# Design review: a helical minibinder against an Acidobacteriota DUF222 protein

The starting design was an 81-residue minibinder that laid its third helix across the target, a DUF222 domain-containing protein from Acidobacteriota.

Target sequence: MSQPHDPFQNLPDSARLWLVALDRPLSGEARARLQEGMEAILGQWRHKGHAYQGAFALVRDRILAVAEPDLASAPSGCAIDGMLRKVRHLVAGLDLGEVDAASAVLVDAGGLRAVPKAELEARLQDGSLGPDTPVLDLSLYTVGDLRAGKLEAPLARTWIGRKFKVA

Starting binder sequence: SPLEEFMAEFAARYAQNSGILTPRERAQLDEEFGDVEDGVRRAAEAGELTEDKSDELMFQLAQVFNHLEQLIERNERAAAQ

A model of the two together, with the target as the first chain:
């Protein structure tokens, strides 16, 4: 059962979380190569010279979640940018795309479906997207938010809903 | 950046409050957050920000708000024991 296993089980709820949505679900060799690359990136990650033990998971086979153990000390912007650049390089090297954070990732019976940000206003106007449409909230900040099930939310409750004043 | 400065002031004022927010204080937090979002939106409408920069700032604001929500919930849990 994938839900009982918590890849972040050794991290507190306050642990900082980053989410990277991939343009397709991964399985097989692509998934294994992503996991190997992520292990290498996290094994080398330093924050202000200190050894760092982050964790990662591929949520719903498509959302790369990366977490760090410590919110008590603010990480430097350079360290975070360096880690994210390495992650983006890994993703590109596997011939994967990243879904723009300003896109809506819809949740439906067929799985996750990205709607490009350029299409959002038109779909809100024609009613194919609405305030109650289930989407992923890629702006989650902590492992605790992920554990609480806040990744999926009505569109109106996400920052995208606020951008377009969907209420 | 100027947005990071606003976020830091916002966070210092509300997220590090050792007490439980009253309903009035919570409403004020929500209003001030909305005012910052409106400011980003108005700057983009005025051509002072590109759409991509506006989206970046709105996403960062959402992350800050989610962080503040986590801290508020933590304080409430600690007070309830």
């Amino acid at each position: 059962m994938s839900q009982p296993h918590d890849p972040f089980q050794n991290l507190p709820d306050s642990a900082r979380l980053w989410l990277v949505a991939l343009d397709r679900p991964l399985s097989g060799e692509a998934r294994a190569r992503l996991q190997e690359g992520m292990e290498a990136i996290l094994g080398q990650w330093r924050h202000k010279g200190h050894a760092y033990q982050g964790a990662f998971a591929l949520v719903r086979d498509r959302i790369l979640a990366v977490a760090e153990p410590d919110l008590a000390s603010a990480p430097s912007g350079c360290a975070i940018d360096g880690m994210l650049r390495k992650v983006r390089h890994l993703v590109a090297g596997l011939d994967l795309g990243e879904v723009d954070a300003a896109s809506a990732v819809l949740v439906d019976a067929g799985g996750l479906r990205a709607v490009p940000k350029a299409e959002l206003e038109a779909r809100l106007q024609d009613g194919s997207l609405g305030p109650d449409t289930p989407v992923l909230d890629l702006s989650l900040y902590t492992v605790g938010d992920l554990r609480a099930g806040k990744l999926e939310a009505p569109l109106a409750r996400t920052w995208i809903g606020r951008k377009f004043k969907v209420a | 950046s100027p947005l990071e400065e606003f976020m830091a002031e916002f966070a210092a004022r509300y997220a590090q409050n050792s007490g439980i927010l009253t309903p009035r204080e919570r409403a004020q937090l929500d209003e001030e957050f909305g005012d910052v979002e409106d400011g980003v939106r108005r700057a983009a409408e005025a051509g002072e920000l590109t759409e991509d920069k506006s989206d970046e700032l709105m996403f960062q604001l959402a992350q800050v708000f989610n962080h503040l929500e986590q801290l508020i919930e933590r304080n409430e849990r600690a007070a309830a024991q």

In the middle of helix 3, binder M58, F59 and A62 gathered around target W159. Toward one end, binder D52 and D55 met target lysines; toward the other, binder Q63, N66, H67 and Q70 followed the target loop from S139 to T142. Helix 2 reached target R162 through E37 and R41. All structures and effects here were computed rather than measured, with each effect derived by comparing predicted interfaces. Each design was judged against the parent sequence, meaning the best design up to that point.

## Q70N

Binder Q70, late in helix 3, rested against target T142. Shortening it to asparagine left the modelled interaction essentially unchanged, and the mutation was not kept. N70 still reached T142, so the extra methylene appeared dispensable.

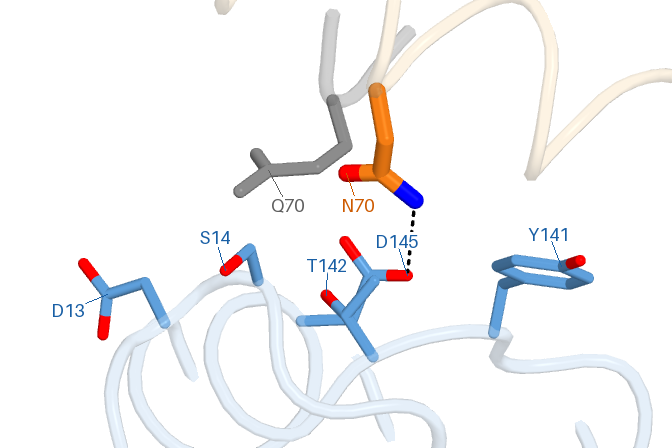
Q70N near target T142 and D145, with the old side chain gray, the new one orange and target residues blue. Here and below, any dashes link polar atoms that lie close in one sampled model; only those that persist from model to model count as bonds in the text.

## D55N

This mutation neutralized binder D55, which lay against target A102 and formed salt bridges with K117 and K163. It was computed to be unfavorable. N55 touched target W159 and hydrogen-bonded to K163, but both salt bridges disappeared, as did a distant one between binder E73 and target K150. Although binder E51 picked up K163, an amide probably could not replace a charge shared between two lysines.

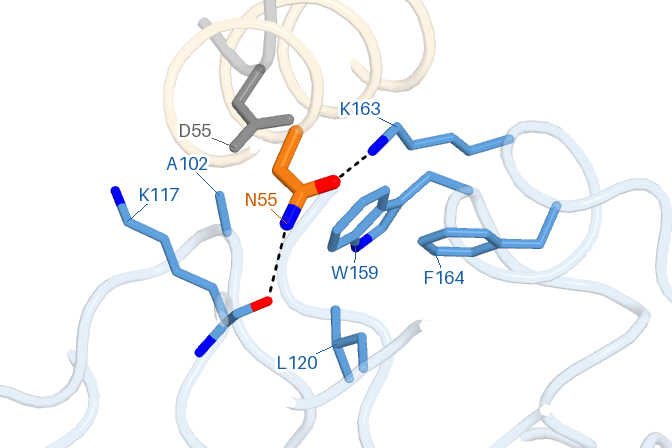
D55N among target A102, K117, W159 and K163.

## F59L

Binder F59, central to helix 3, nestled among target A101, L138, S139 and W159. Leucine in its place was predicted to destabilize the complex greatly. No reliable binding arrangement emerged, so its contacts could not be read. The broad aromatic ring likely filled a space that the smaller leucine could not.

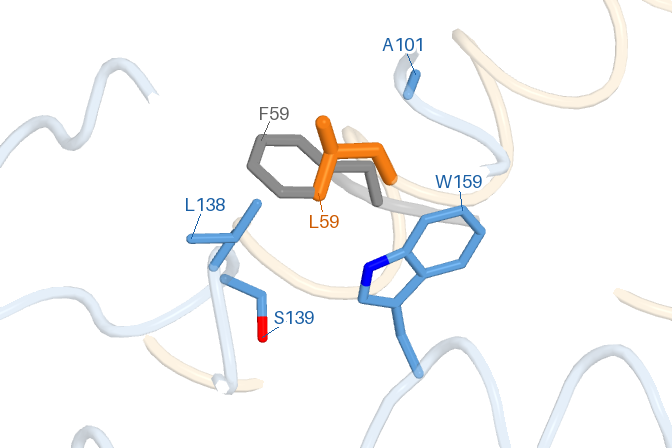
F59L beside target A101, L138, S139 and W159.

## M58V

Next door, valine replaced binder M58, which leaned on target W159 and K163. The modelled interaction became much weaker, and the binder could not be placed with confidence. A short, branched valine may lack the reach of methionine, and it is also less suited to a helix.

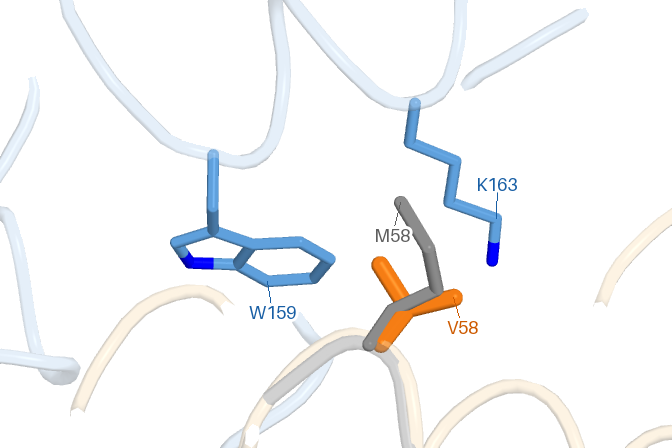
M58V next to target W159 and K163.

## Q63V

Binder Q63, one turn beyond F59, touched target S139. Changing it to valine was predicted to destabilize the complex. V63 contacted both S139 and Y141 of the target, so lost contacts did not explain the result.

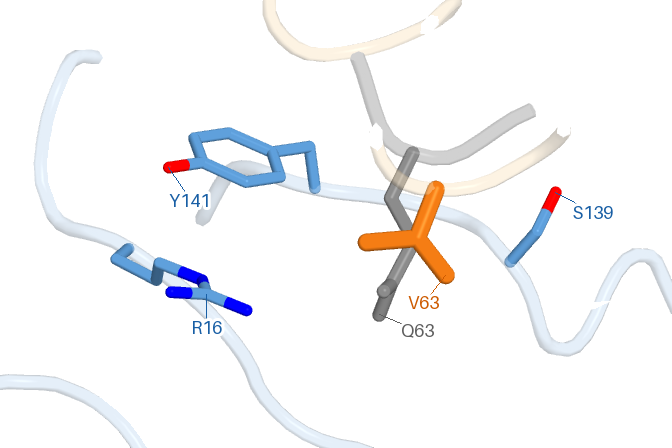
Q63V near target R16, S139 and Y141.

## E51A

Early in helix 3, binder E51 only grazed target K163. Trimming it to alanine was computed to be unfavorable. A51 had no consistent partner, although binder D38 gained a salt bridge to target K165 and binder R41 a hydrogen bond to the K163 backbone. The glutamate may have supplied longer-range attraction to this lysine-rich surface.

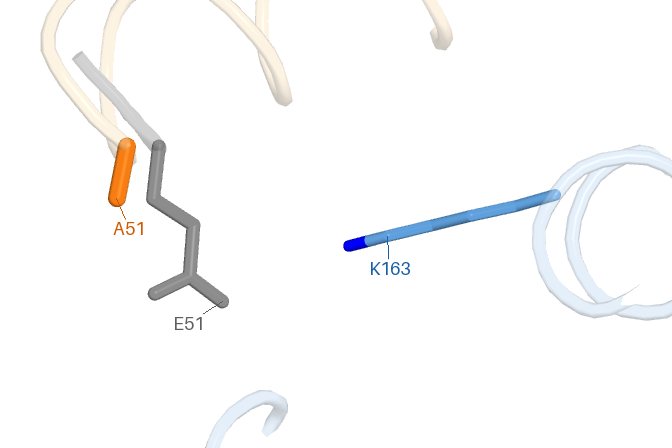
E51A alongside target K163.

## N66F

Binder N66 hydrogen-bonded to both the side chain and backbone of target S139. With phenylalanine there, the modelled interaction got weaker. The ring touched target D137, S139, L140, D145 and K150, but made neither hydrogen bond. Covering a largely polar patch with a nonpolar group was probably a poor exchange.

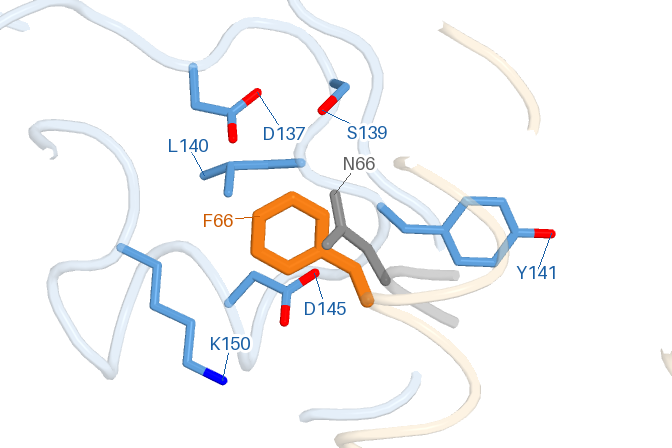
N66F among target D137, S139, L140, D145 and K150.

## A62S

This design added a hydroxyl to binder A62, which sat against target W159. The mutation was predicted to stabilize the complex and entered the parent sequence. S62 kept the tryptophan contact and hydrogen-bonded to target S139 and R162, while binder E51 gained a salt bridge with target K163. Serine seemed small enough to fit while reaching the polar groups nearby.

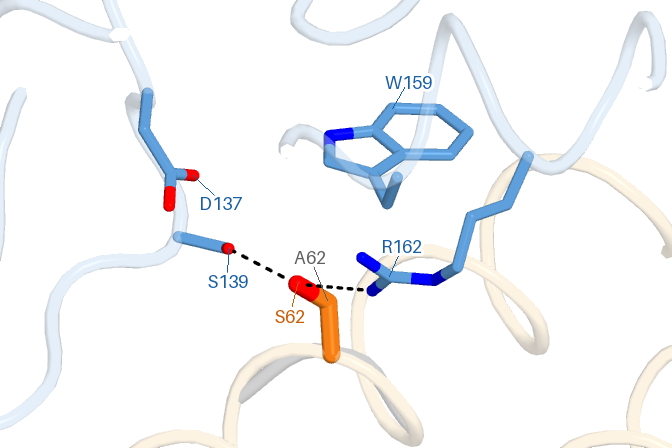
A62S with target S139, W159 and R162.

## Q63S with S62 present

In the new parent sequence, binder Q63 lay against target S139 and Y141. Serine at this position was computed to be strongly unfavorable. S63 only brushed those two residues, suggesting that this arrangement of the complex relied on glutamine's reach to the loop.

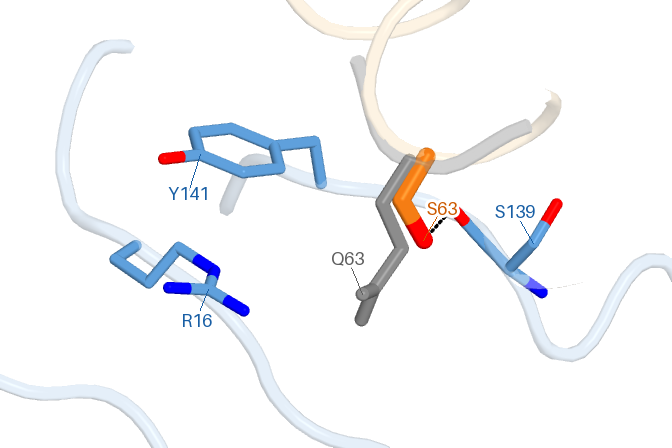
Q63S facing target R16, S139 and Y141.

## F65E

Binder F65, on helix 3, had no persistent contact with the target. When it became glutamate, the modelled interaction grew much stronger, making A62S/F65E the parent sequence.

E65 formed a salt bridge with target R162, and the binder shifted. Helix 2 residues E37 and R41 released R162, while helix 1 engaged it through packing by F6 and a salt bridge from E9. Binder E5 also paired with target K165. The gain plausibly came from this whole rearrangement as well as the new charge pair.

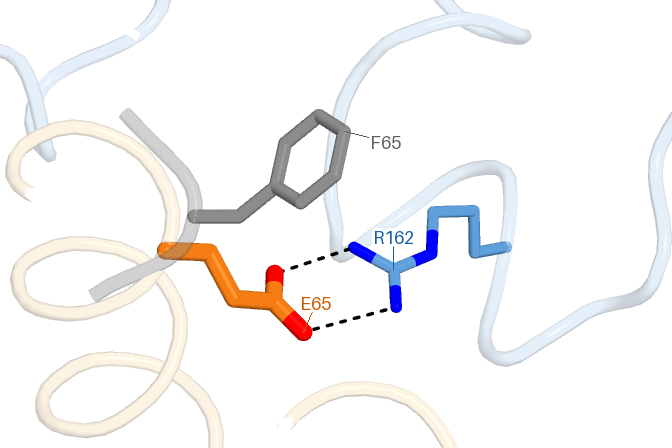
F65E beside target R162.

## N66H

In the shifted complex, binder N66 hydrogen-bonded to target D137 and S139, including the latter's backbone. Histidine was computed to be about neutral and was not adopted. H66 lost the backbone bond but still bonded to both residues, and it rested against target S139 and L140. Set beside N66F, this suggested that a ring was acceptable if it could hydrogen-bond, though the two had different parent sequences.

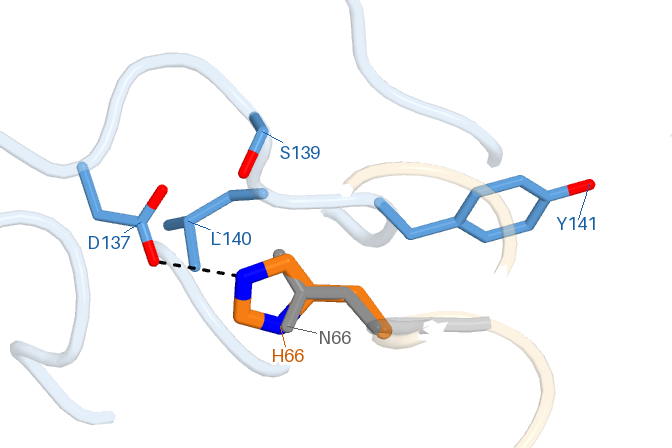
N66H near target D137, S139 and L140.

## E65D

This mutation shortened binder E65, the salt-bridge partner of target R162, while preserving its charge. Predicted stability hardly moved, and E65 stayed. D65 made only marginal contact with R162, and binder D55 gained packing against target K163. A negative charge nearby, or simply the absence of phenylalanine, may have mattered more than a close ion pair.

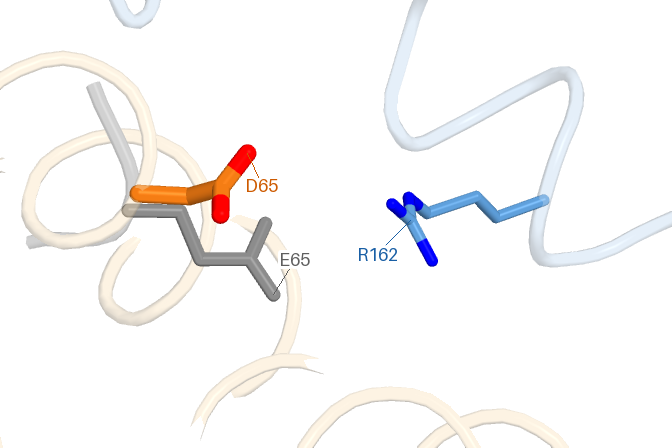
E65D next to target R162.

## Q70N with S62 and E65 present

Binder Q70 still touched target T142 when asparagine was tried again. The modelled interaction was about as strong as before, so the parent sequence stood. N70 hydrogen-bonded to target D145, while binder N66 lost its bond to target D137, possibly an even trade.

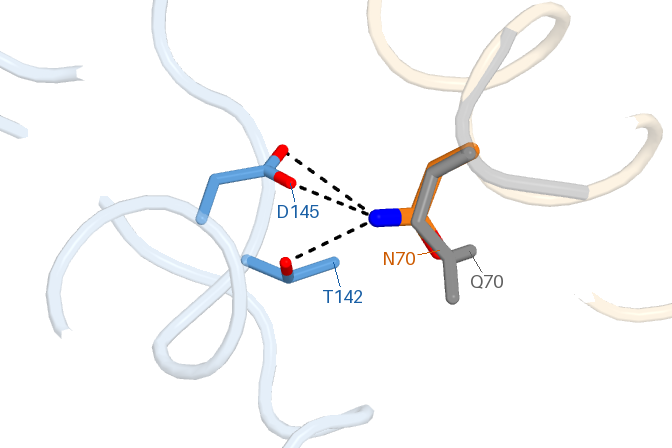
Q70N alongside target T142 and D145.

## Q63S with S62 and E65 present

Serine again replaced binder Q63, which now lay against target S139 alone. This time the predicted effect was negligible, and Q63 was retained. S63 kept the S139 contact, and binder P2 came against target K163. The shifted interface apparently depended less on a long side chain here, a reminder that a mutation's effect can change with its background.

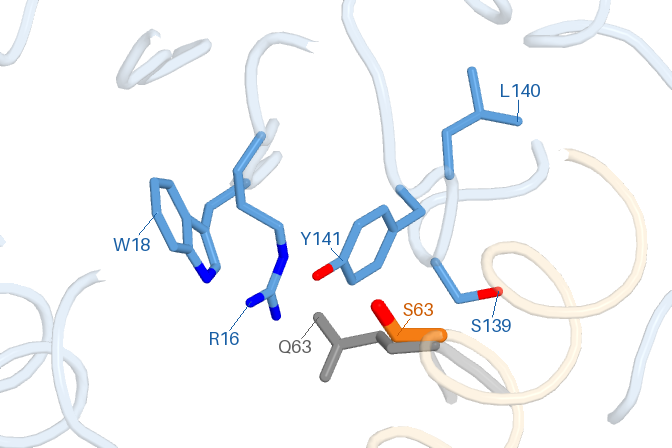
Q63S among target R16, W18, S139 and Y141.

## R24K

On helix 2, binder R24 formed a salt bridge with target D70. Lysine neither stabilized nor destabilized the predicted complex appreciably and was not carried forward. K24 had no lasting target contact, and binder Q28 also lost its hydrogen bond to D70. These peripheral contacts therefore seemed to contribute little.

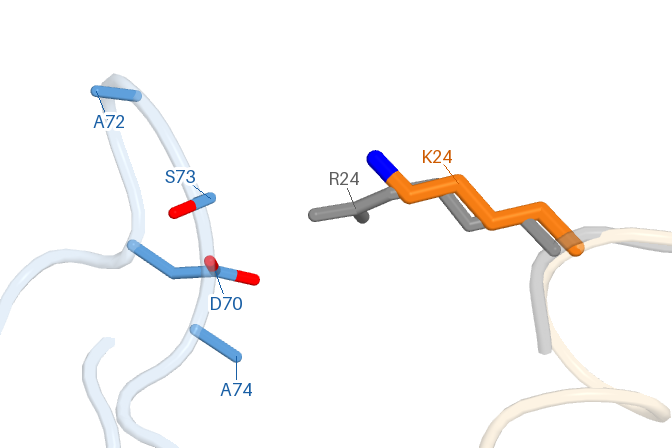
R24K near target D70, A72, S73 and A74.

## Q70D

Aspartate introduced a charge at binder Q70, the neighbor of target T142. The design was computed to be level with the parent sequence, which remained in place. Binder D70 sat near the similarly charged target D145, and binder N66 lost its bond to target D137. Those contacts did not explain the absence of a penalty.

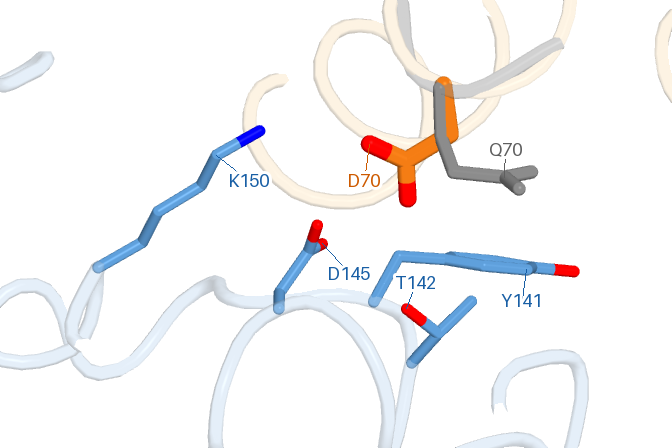
Q70D with target T142, D145 and K150.

## S62Y

Binder S62 hydrogen-bonded to target S139 and touched W159. Enlarging it to tyrosine was predicted to destabilize the complex severely. Y62 contacted target S139, W159 and R162, but the binder moved and lost the helix 1 contacts made by E5, F6 and E9. Binder D52 also approached the like-charged target D100. The bulky ring probably forced the shift, and new bonds from binder Q63 to the target loop's backbone did not appear to compensate.

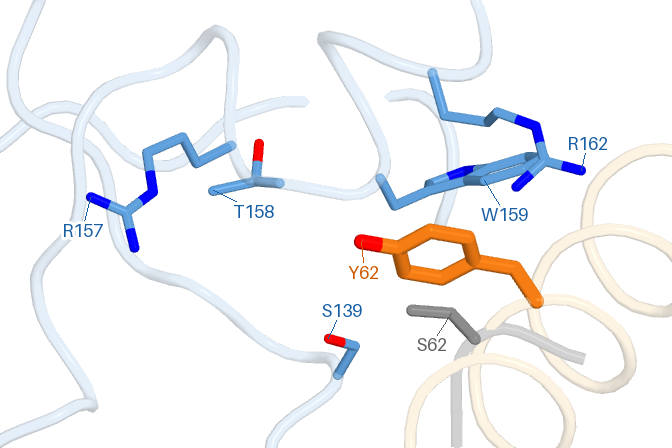
S62Y beside target S139, W159 and R162.

## S62A

Restoring alanine removed the hydroxyl through which binder S62 bonded to target S139. The modelled interaction stayed about the same, and S62 was kept. A62 still touched target W159, though binder N66 lost its bond to target D137. The hydroxyl that had helped earlier seemed dispensable once F65E had repositioned the binder.

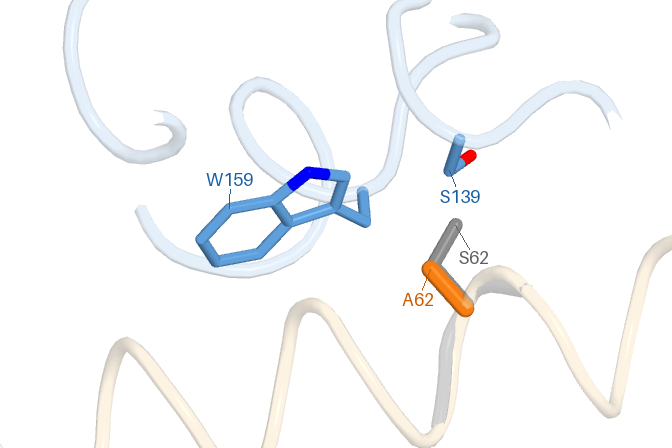
S62A next to target S139 and W159.

## A62S/F65E and what the target wants

The best design overall was A62S/F65E, with a confidently predicted interface and a modelled interaction much stronger than that of the starting design.

Final binder sequence: SPLEEFMAEFAARYAQNSGILTPRERAQLDEEFGDVEDGVRRAAEAGELTEDKSDELMFQLSQVENHLEQLIERNERAAAQ

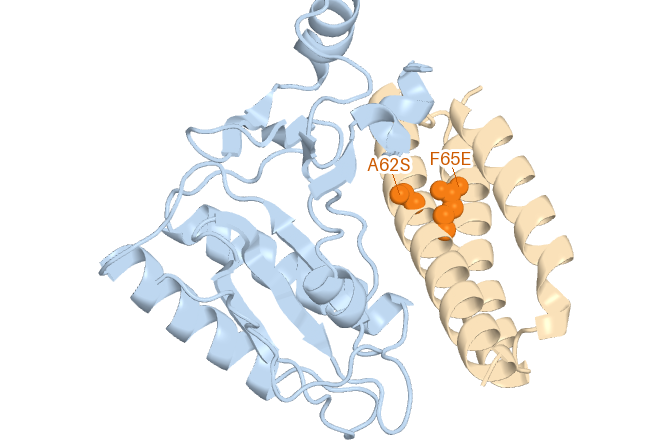
The whole final complex, with the target pale blue, the binder pale orange and the A62S/F65E side chains as orange spheres.

The predictions favored a hydrophobic center on helix 3, with a long M58 and an aromatic F59 against target W159 and its neighbors. Beside them, binder position 62 needed to be small, with serine matching or beating alanine. Position 66 suited a hydrogen-bonding side chain, asparagine or histidine, facing target D137 and S139. Glutamine was the safest choice at 63, where serine was tolerated only after the shift.

Around that center, the predictions favored acidic binder residues facing the target's basic surface: E51 and D55 toward the K117 and K163 patch, and glutamate or aspartate at 65 toward R162. Helix 1 contacts accompanied the largest gain but were never mutated directly. Binder positions 24 and 70 tolerated the substitutions tried without benefit. The changes to avoid, by these predictions, were shrinking 58 or 59, neutralizing 51 or 55, adding bulk at 62, and placing valine at 63 or phenylalanine at 66.